Scientist: What surface of the target does the binder cover?

Colleague: A helical face of a DUF4376 domain-containing protein from Campylobacter sp. RM16192, with an acidic patch beside a more hydrophobic stretch flanked by lysines. All the structures and binding effects here are computed, not measured.

Scientist: The target sequence is: MKYYNTKTKETIWENHIETKKGIFFLDSLTKEQREEFSLIPIVENKALEQPKDKYQYIKTTTEETEEAYIITEEIADVDIEMAKSIKLEELKKIRESKIAEPLNNVDVRNEKDIDNLDGSIRYFESLTTTGKIKWTMSDDTDKEMTKAELEEILKNYALRKALIFSQYQAYKTQVSSASSIDAIKAIVWG

The starting design, a 64-residue minibinder, is: MEFDFSNSPHPYKYRIYYEVAKEIKEEGNGSPEARAKVRGLINATKELEGSEELIEAKEDLLKQ

The predicted pose of the binder on its target:
């Protein structure tokens, strides 16, 4: 049994309390001792179900009565601005996933991959002769790549970003205009 | 080259991005689709630290 101290307004997390009269274990307290120590039992009304998706949460409310500190859980919907934020985060992850797909069997997963492309092209600018560099492809094969081939990867990456970000902005506008959680949930990339 | 990206930390990335956006803008002849793609690419570069040249290039691309 857990207890709430009505004078300190604190939940007792330990299985005992220290008092002027010594150490007392909470499970062994008499009614008179609970009154002396200002302790009332905690009653938990836990939610019978769990949130069905990330647009719901367990809302907790508390009530102090003379006999108990009541903690009640219920399922609640997030507010609409939170729902919009949840949907936008989902759409951002999809956007990043689509941008990060291999491009002509070349990894373009993150800024490090793009840094390597840019740096390799810059290295070619410093050479007095045209050359090739061995590139480890997305499928772990090796391919000899020219400067022009690396530049073409960056060009197609830019085209991909232009398209994907324009699509994201269109979805963002739909999210902003939605007036219900159900309308927000219905916005799907595709 | 109208803008010099050689002092950028990513001189070829930003040059190519600028050239791609410029090409989309010119080929689209002002269409709403082309303008959305140019803005999409500009928005994508907001996630990177820009140089003075990049800021000027972005403003140039957004002109009518």
């Amino acid at each position: 049994m857990k207890y709430y101290n009505t004078k300190t307004k604190e939940t007792i997390w330990e299985n005992h309390i220290e008092t002027k009269k010594g150490i007392f274990f909470l499970d062994s307290l008499t009614k008179e001792q609970r009154e002396e120590f200002s302790l009332i039992p905690i009653v938990e009304n836990k939610a019978l179900e769990q949130p069905k998706d990330k647009y719901q949460y367990i809302k907790t409310t508390t009530e102090e009565t003379e006999e108990a500190y009541i903690i009640t859980e219920e399922i609640a919907d997030v507010d609409i601005e939170m729902a919009k934020s949840i949907k936008l985060e989902e759409l951002k992850k999809i956007r990043e996933s689509k941008i990060a797909e291999p491009l002509n069997n070349v990894d373009v997963r993150n800024e490090k991959d793009i840094d390597n492309l840019d740096g390799s092209i810059r290295y070619f600018e410093s050479l007095t002769t045209t050359g090739k560099i061995k590139w480890t492809m997305s499928d772990d094969t090796d391919k000899e790549m020219t400067k022009a081939e690396l530049e073409e990867i960056l060009k197609n990456y830019a085209l991909r970003k232009a398209l994907i970000f324009s699509q994201y902005q269109a979805y963002k506008t739909q999210v902003s205009s939605a007036s219900s959680i159900d309308a927000i949930k219905a916005i799907v990339w595709g | 080259m109208e803008f010099d990206f050689s002092n950028s930390p990513h001189p070829y990335k930003y040059r190519i991005y600028y050239e791609v956006a410029k090409e989309i803008k010119e080929e689209g002849n002002g269409s709403p689709e082309a303008r959305a793609k140019v803005r999409g690419l500009i928005n994508a570069t907001k996630e990177l630290e820009g140089s003075e040249e990049l800021i000027e290039a972005k403003e140039d691309l957004l002109k009518q």

How do they meet?

Colleague: The binder's first helix and the preceding loop run from the target's Glu111, Asp115 and Asp118 across to Ala158 and Leu159. Its second helix covers the target's Lys161, Ala162 and Phe165.

Scientist: Does p.Lys37Leu, in the second helix, make this a better or a worse binder?

Colleague: A much worse one, by prediction. The binder's Lys37 rests against the target's Ala162. Leucine might seem suited to that nonpolar neighbour, but the mutant has no reliable docked arrangement, so its contacts can't tell us why it fails to settle.

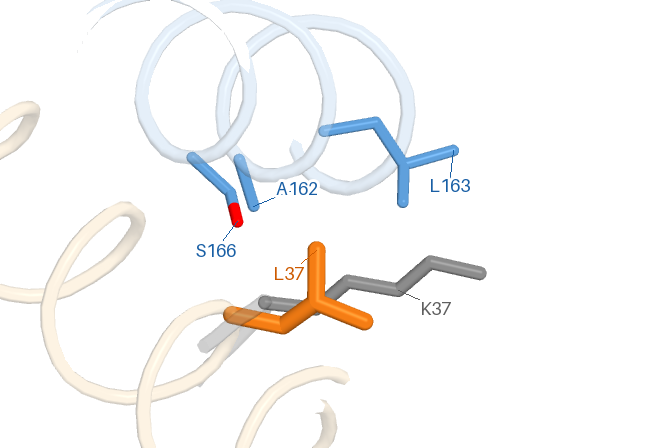
The p.Lys37Leu substitution near target Ala162, Leu163 and Ser166, with the old side chain gray, the new one orange and target residues blue. Dashes in these pictures mark polar contacts in a single prediction; the text follows the consensus of the predictions, so the two can differ.

Scientist: How would you characterise the effect of p.Lys37Arg?

Colleague: Unfavourable: predicted binding suffers, though less than with leucine. Arginine only grazes the target's Ala162 and Ser166. It keeps the charge, but its broad tip may fit less well than lysine's slender chain.

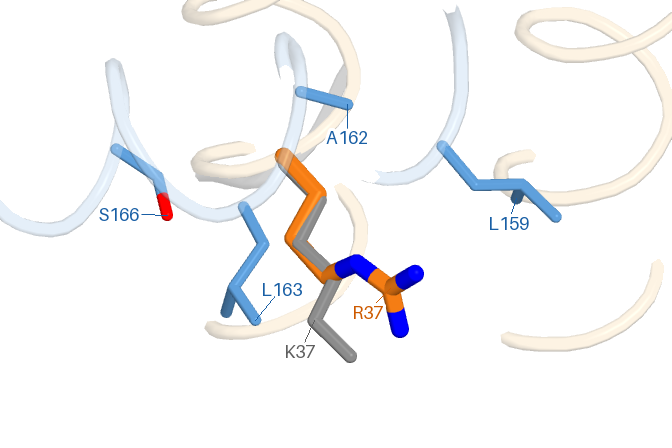
The p.Lys37Arg substitution with target Leu159, Ala162, Leu163 and Ser166.

Scientist: Is binding diminished by p.Leu48Gln, further along that helix?

Colleague: No, it is predicted to be enhanced. The leucine has no consistent partner, whereas glutamine hydrogen-bonds to the target's Lys161, and the binder's Glu49 gains a salt bridge to the same lysine. Some packing is lost elsewhere, but a polar amide seems to suit this charged edge. This mutant becomes the current lead.

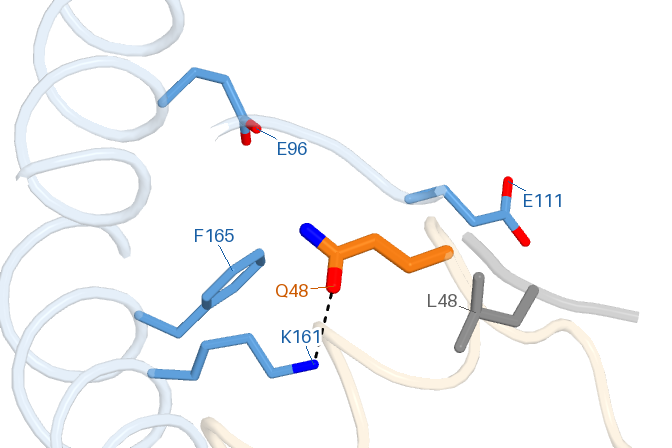
The p.Leu48Gln substitution with target Glu96, Glu111, Lys161 and Phe165.

Scientist: Is the binder better or worse with p.Lys37Ala?

Colleague: Far worse than the current lead, in the model. Alanine still touches the target's Ala162, while the binder's Tyr12 loses its packing against target Arg122. Touching Ala162 is apparently not enough; lysine's length and charge may both matter.

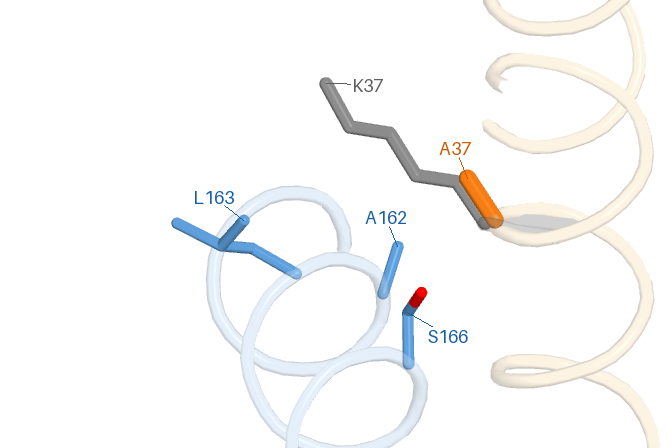
The p.Lys37Ala substitution with target Ala162, Leu163 and Ser166.

Scientist: What is the effect of p.Lys13Ile, in the first helix?

Colleague: Strongly unfavourable, by prediction. In the current lead, the binder's Lys13 forms a salt bridge with the target's Asp115 and lies against Asp118. Isoleucine keeps the backbone hydrogen bond to Asp118 and meets target Ile114, but that probably can't replace a positive charge in an acidic patch.

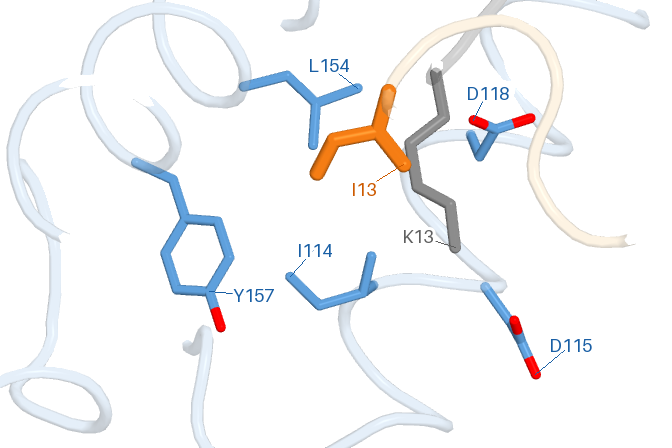
The p.Lys13Ile substitution with target Ile114, Asp115, Asp118, Leu154 and Tyr157.

Scientist: Does p.Val20Phe diminish binding?

Colleague: Yes, the expected loss is large. The binder's Val20, in the first helix, nestles among the target's Lys155, Ala158 and Leu159. With phenylalanine, no trustworthy complex emerges. The ring is presumably too big for a space that valine fills.

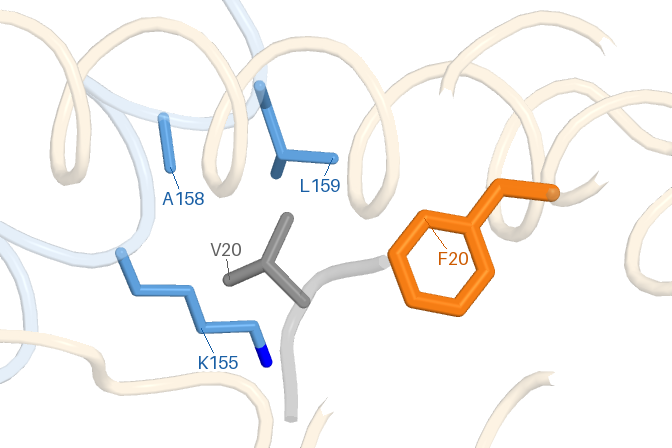
The p.Val20Phe mutant laid onto the earlier design's pose, with target Lys155, Ala158 and Leu159.

Scientist: Would p.Glu23Tyr, one turn along, give a better or a worse binder?

Colleague: A much worse one, as modelled. The binder's Glu23 makes a salt bridge with the target's Lys155. Tyrosine trades that for contact with Leu159, and the binder's Ile16, Lys37 and Leu41 each lose some packing. The charge pair appears to be worth more than the ring.

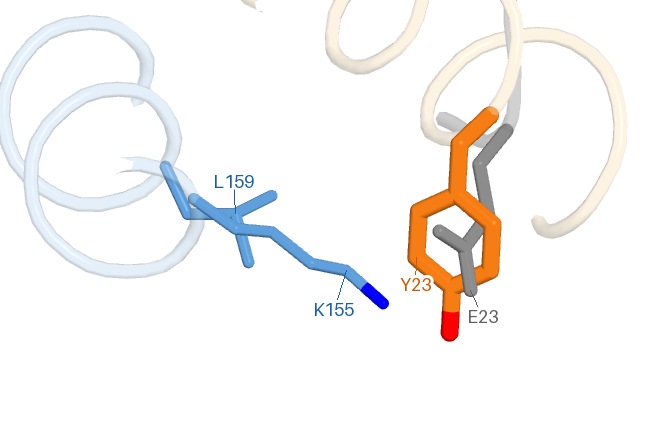
The p.Glu23Tyr substitution with target Lys155 and Leu159.

Scientist: How does p.Leu41Trp affect binding?

Colleague: Predicted binding suffers badly. The binder's Leu41, in the second helix, sits against the target's Lys161 and Ala162. Tryptophan touches Ala158, Ala162 and Phe165, but the binder's Lys13, Val20 and Ile24 all give up contacts. Its bulk may lever the first helix away from the target.

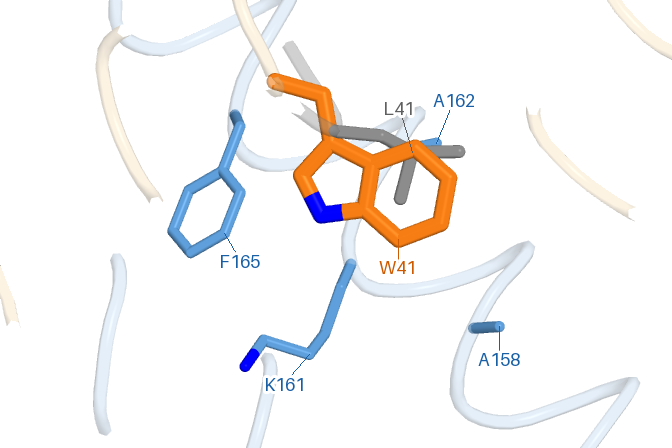
The p.Leu41Trp substitution with target Ala158, Lys161, Ala162 and Phe165.

Scientist: Is binding diminished in the p.Asn43Ile mutant?

Colleague: No, it is predicted to be about the same. The binder's Asn43, in the second helix, only brushes the target's Phe165 and Gln169. Isoleucine sits more firmly against both, but extra packing at this margin seems to buy little. The current lead keeps its asparagine.

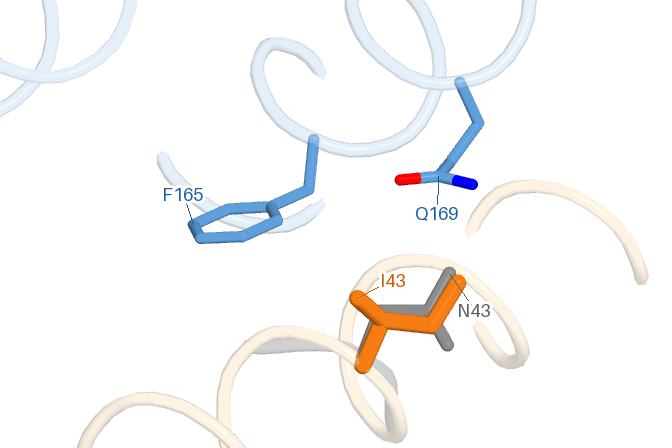
The p.Asn43Ile substitution with target Phe165 and Gln169.

Scientist: Could you assess p.His10Arg, in the loop before the first helix: better or worse?

Colleague: Better, by prediction. In the current lead, the binder's His10 just skims the target's Asp115 and Asp118, and arginine finds no lasting partner. Elsewhere, binder Leu41 shifts from target Lys161 to Ala158, while binder Ala44 meets Lys161 and binder Glu47 meets Phe165. Positive charge near the acidic patch may help, but the contacts don't establish that. This mutant is now the current lead, carrying both Arg10 and Gln48.

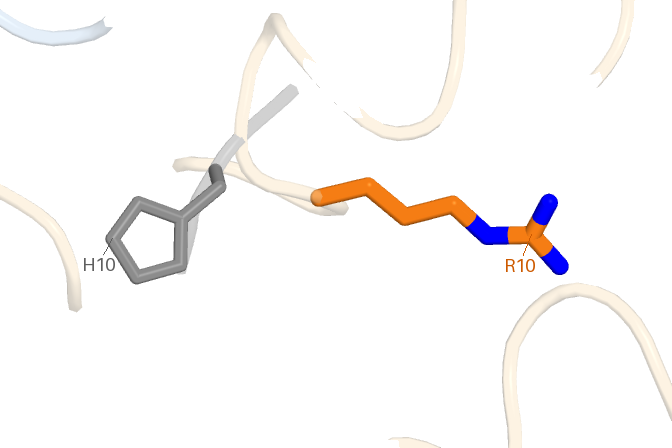
The p.His10Arg substitution, with the old binder laid onto the new pose and no target residue close enough to be drawn.

Scientist: How would you characterise p.Tyr12Val, at the start of the first helix?

Colleague: Unfavourable: computed binding falls. The binder's Tyr12 spans the target's Ile121, Arg122, Glu125 and Glu151, hydrogen-bonding to the last. Valine keeps Ile121, Arg122 and the backbone bond to Asp118, but loses both glutamates. The site seems to reward a long ring with a polar tip.

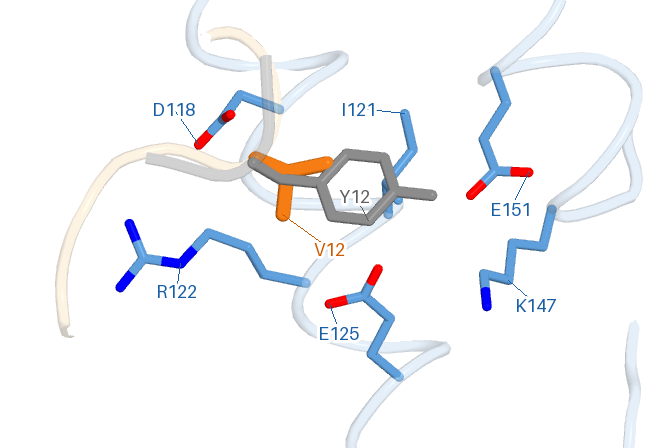
The p.Tyr12Val substitution with target Asp118, Ile121, Arg122, Glu125, Lys147 and Glu151.

Scientist: With Arg10 present, does p.Lys13Ile diminish binding?

Colleague: Yes, sharply, according to the prediction. Isoleucine again exchanges the salt bridge to target Asp115 for contact with Ile114. The binder's Arg10 now pairs with target Glu111 and Asp115, yet apparently can't stand in for the lysine.

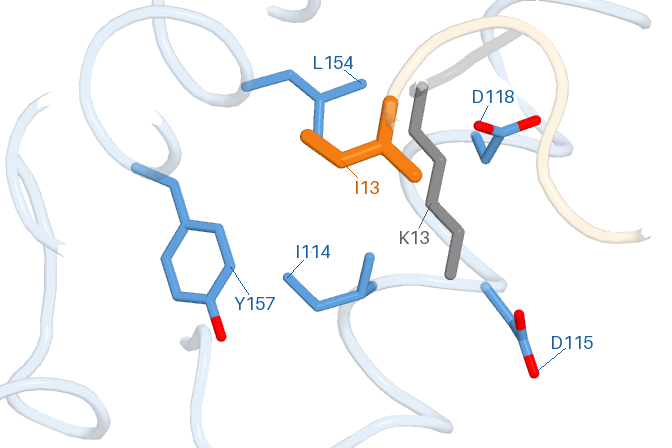
The p.Lys13Ile substitution with target Ile114, Asp115, Asp118, Leu154 and Tyr157.

Scientist: Is p.Asn43Ala a better or a worse binder than the current lead?

Colleague: A worse one, in the model. Like asparagine, alanine makes only glancing contact around the target's Phe165, but the binder's Lys37, Leu41 and Ala44 each lose some packing. Since isoleucine is tolerated, some bulk here may help seat the helix, though the local contacts explain little.

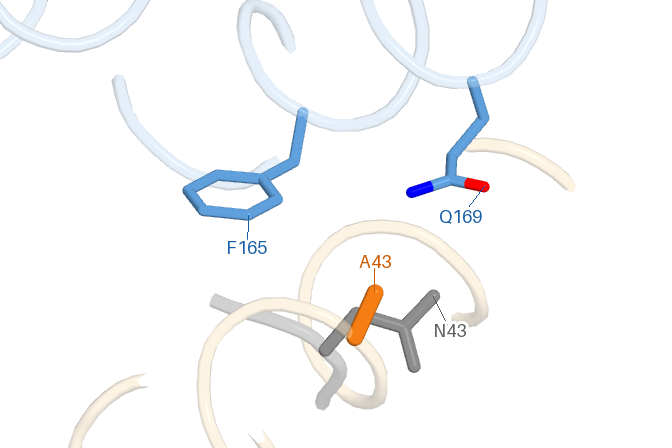
The p.Asn43Ala substitution with target Phe165 and Gln169.

Scientist: What effect does p.Lys37Ala have on the current lead?

Colleague: A very unfavourable one, by prediction. Here the binder's Lys37 lies along both Ala162 and Leu163 of the target, and the alanine mutant can't be placed with any confidence. That again suggests lysine's particular reach and charge matter.

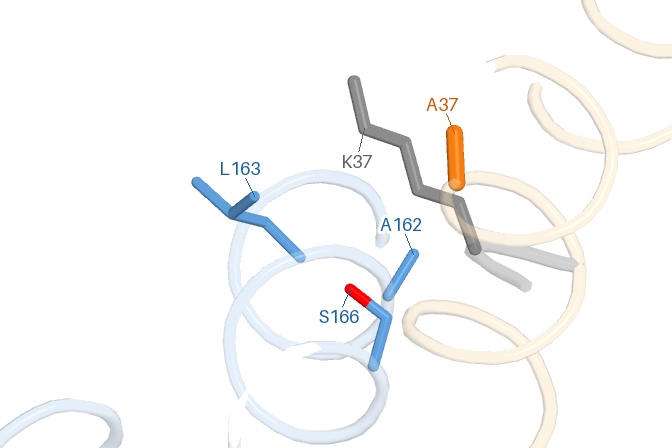
The p.Lys37Ala mutant laid onto the earlier design's pose, with target Ala162, Leu163 and Ser166.

Scientist: Is binding diminished by p.Lys13Asn?

Colleague: Yes, the modelled drop is large. Asparagine keeps the backbone bond to target Asp118 and touches Ile114 and Leu154, but the salt bridge to Asp115 goes. The binder's Arg10 pairs with the acidic patch, while its Tyr12 and Arg15 lose target Glu151 and Glu125, respectively. With polar and nonpolar replacements both faring poorly, the positive charge is probably what counts.

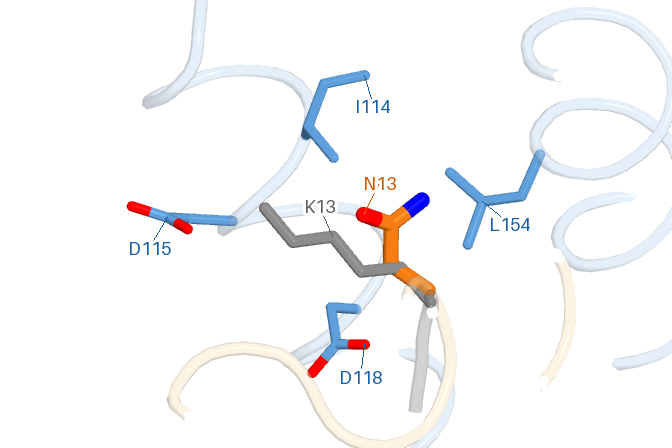
The p.Lys13Asn substitution with target Ile114, Asp115, Asp118 and Leu154.

Scientist: Which design is best overall?

Colleague: The p.His10Arg/p.Leu48Gln mutant, which is predicted to bind far better than the starting design, with a confidently modelled interface.

Its sequence is: MEFDFSNSPRPYKYRIYYEVAKEIKEEGNGSPEARAKVRGLINATKEQEGSEELIEAKEDLLKQ

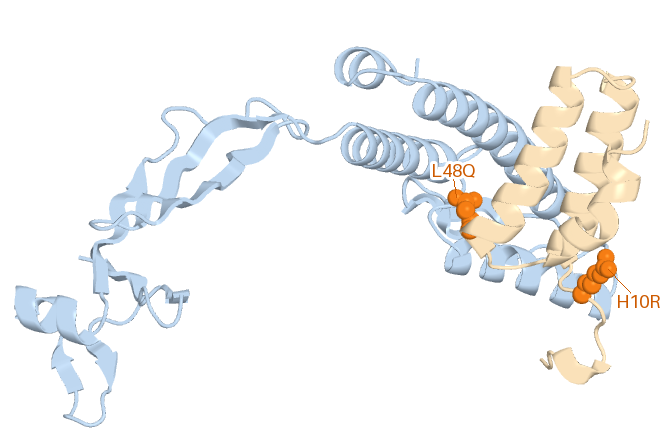
The whole final complex, with the target pale blue, the binder pale orange and the side chains that differ from the start as orange spheres.

Scientist: So what does this target want from a binder?

Colleague: The predictions favour a snug nonpolar centre with matched polar groups around it. The binder's Ile16, Tyr17, Val20, Ile24, Leu41 and Ala44 cover the target from Leu154 to Phe165, and positions 20 and 41 do best with their modest aliphatic side chains. The binder's Lys37 is preferred beside target Ala162 and Leu163, even over arginine.

Around that centre, they favour binder Lys13 facing target Asp115, Tyr12 reaching Glu151, Glu23 near Lys155, and Gln48 bonding to Glu96 and Lys161. Arginine is preferred to histidine at binder position 10, without a clear contact to explain it, and position 43 accepts asparagine or isoleucine. They argue against large aromatics at positions 20 and 41, shrinking positions 12, 37 or 43, and trading a salt bridge for extra nonpolar contact.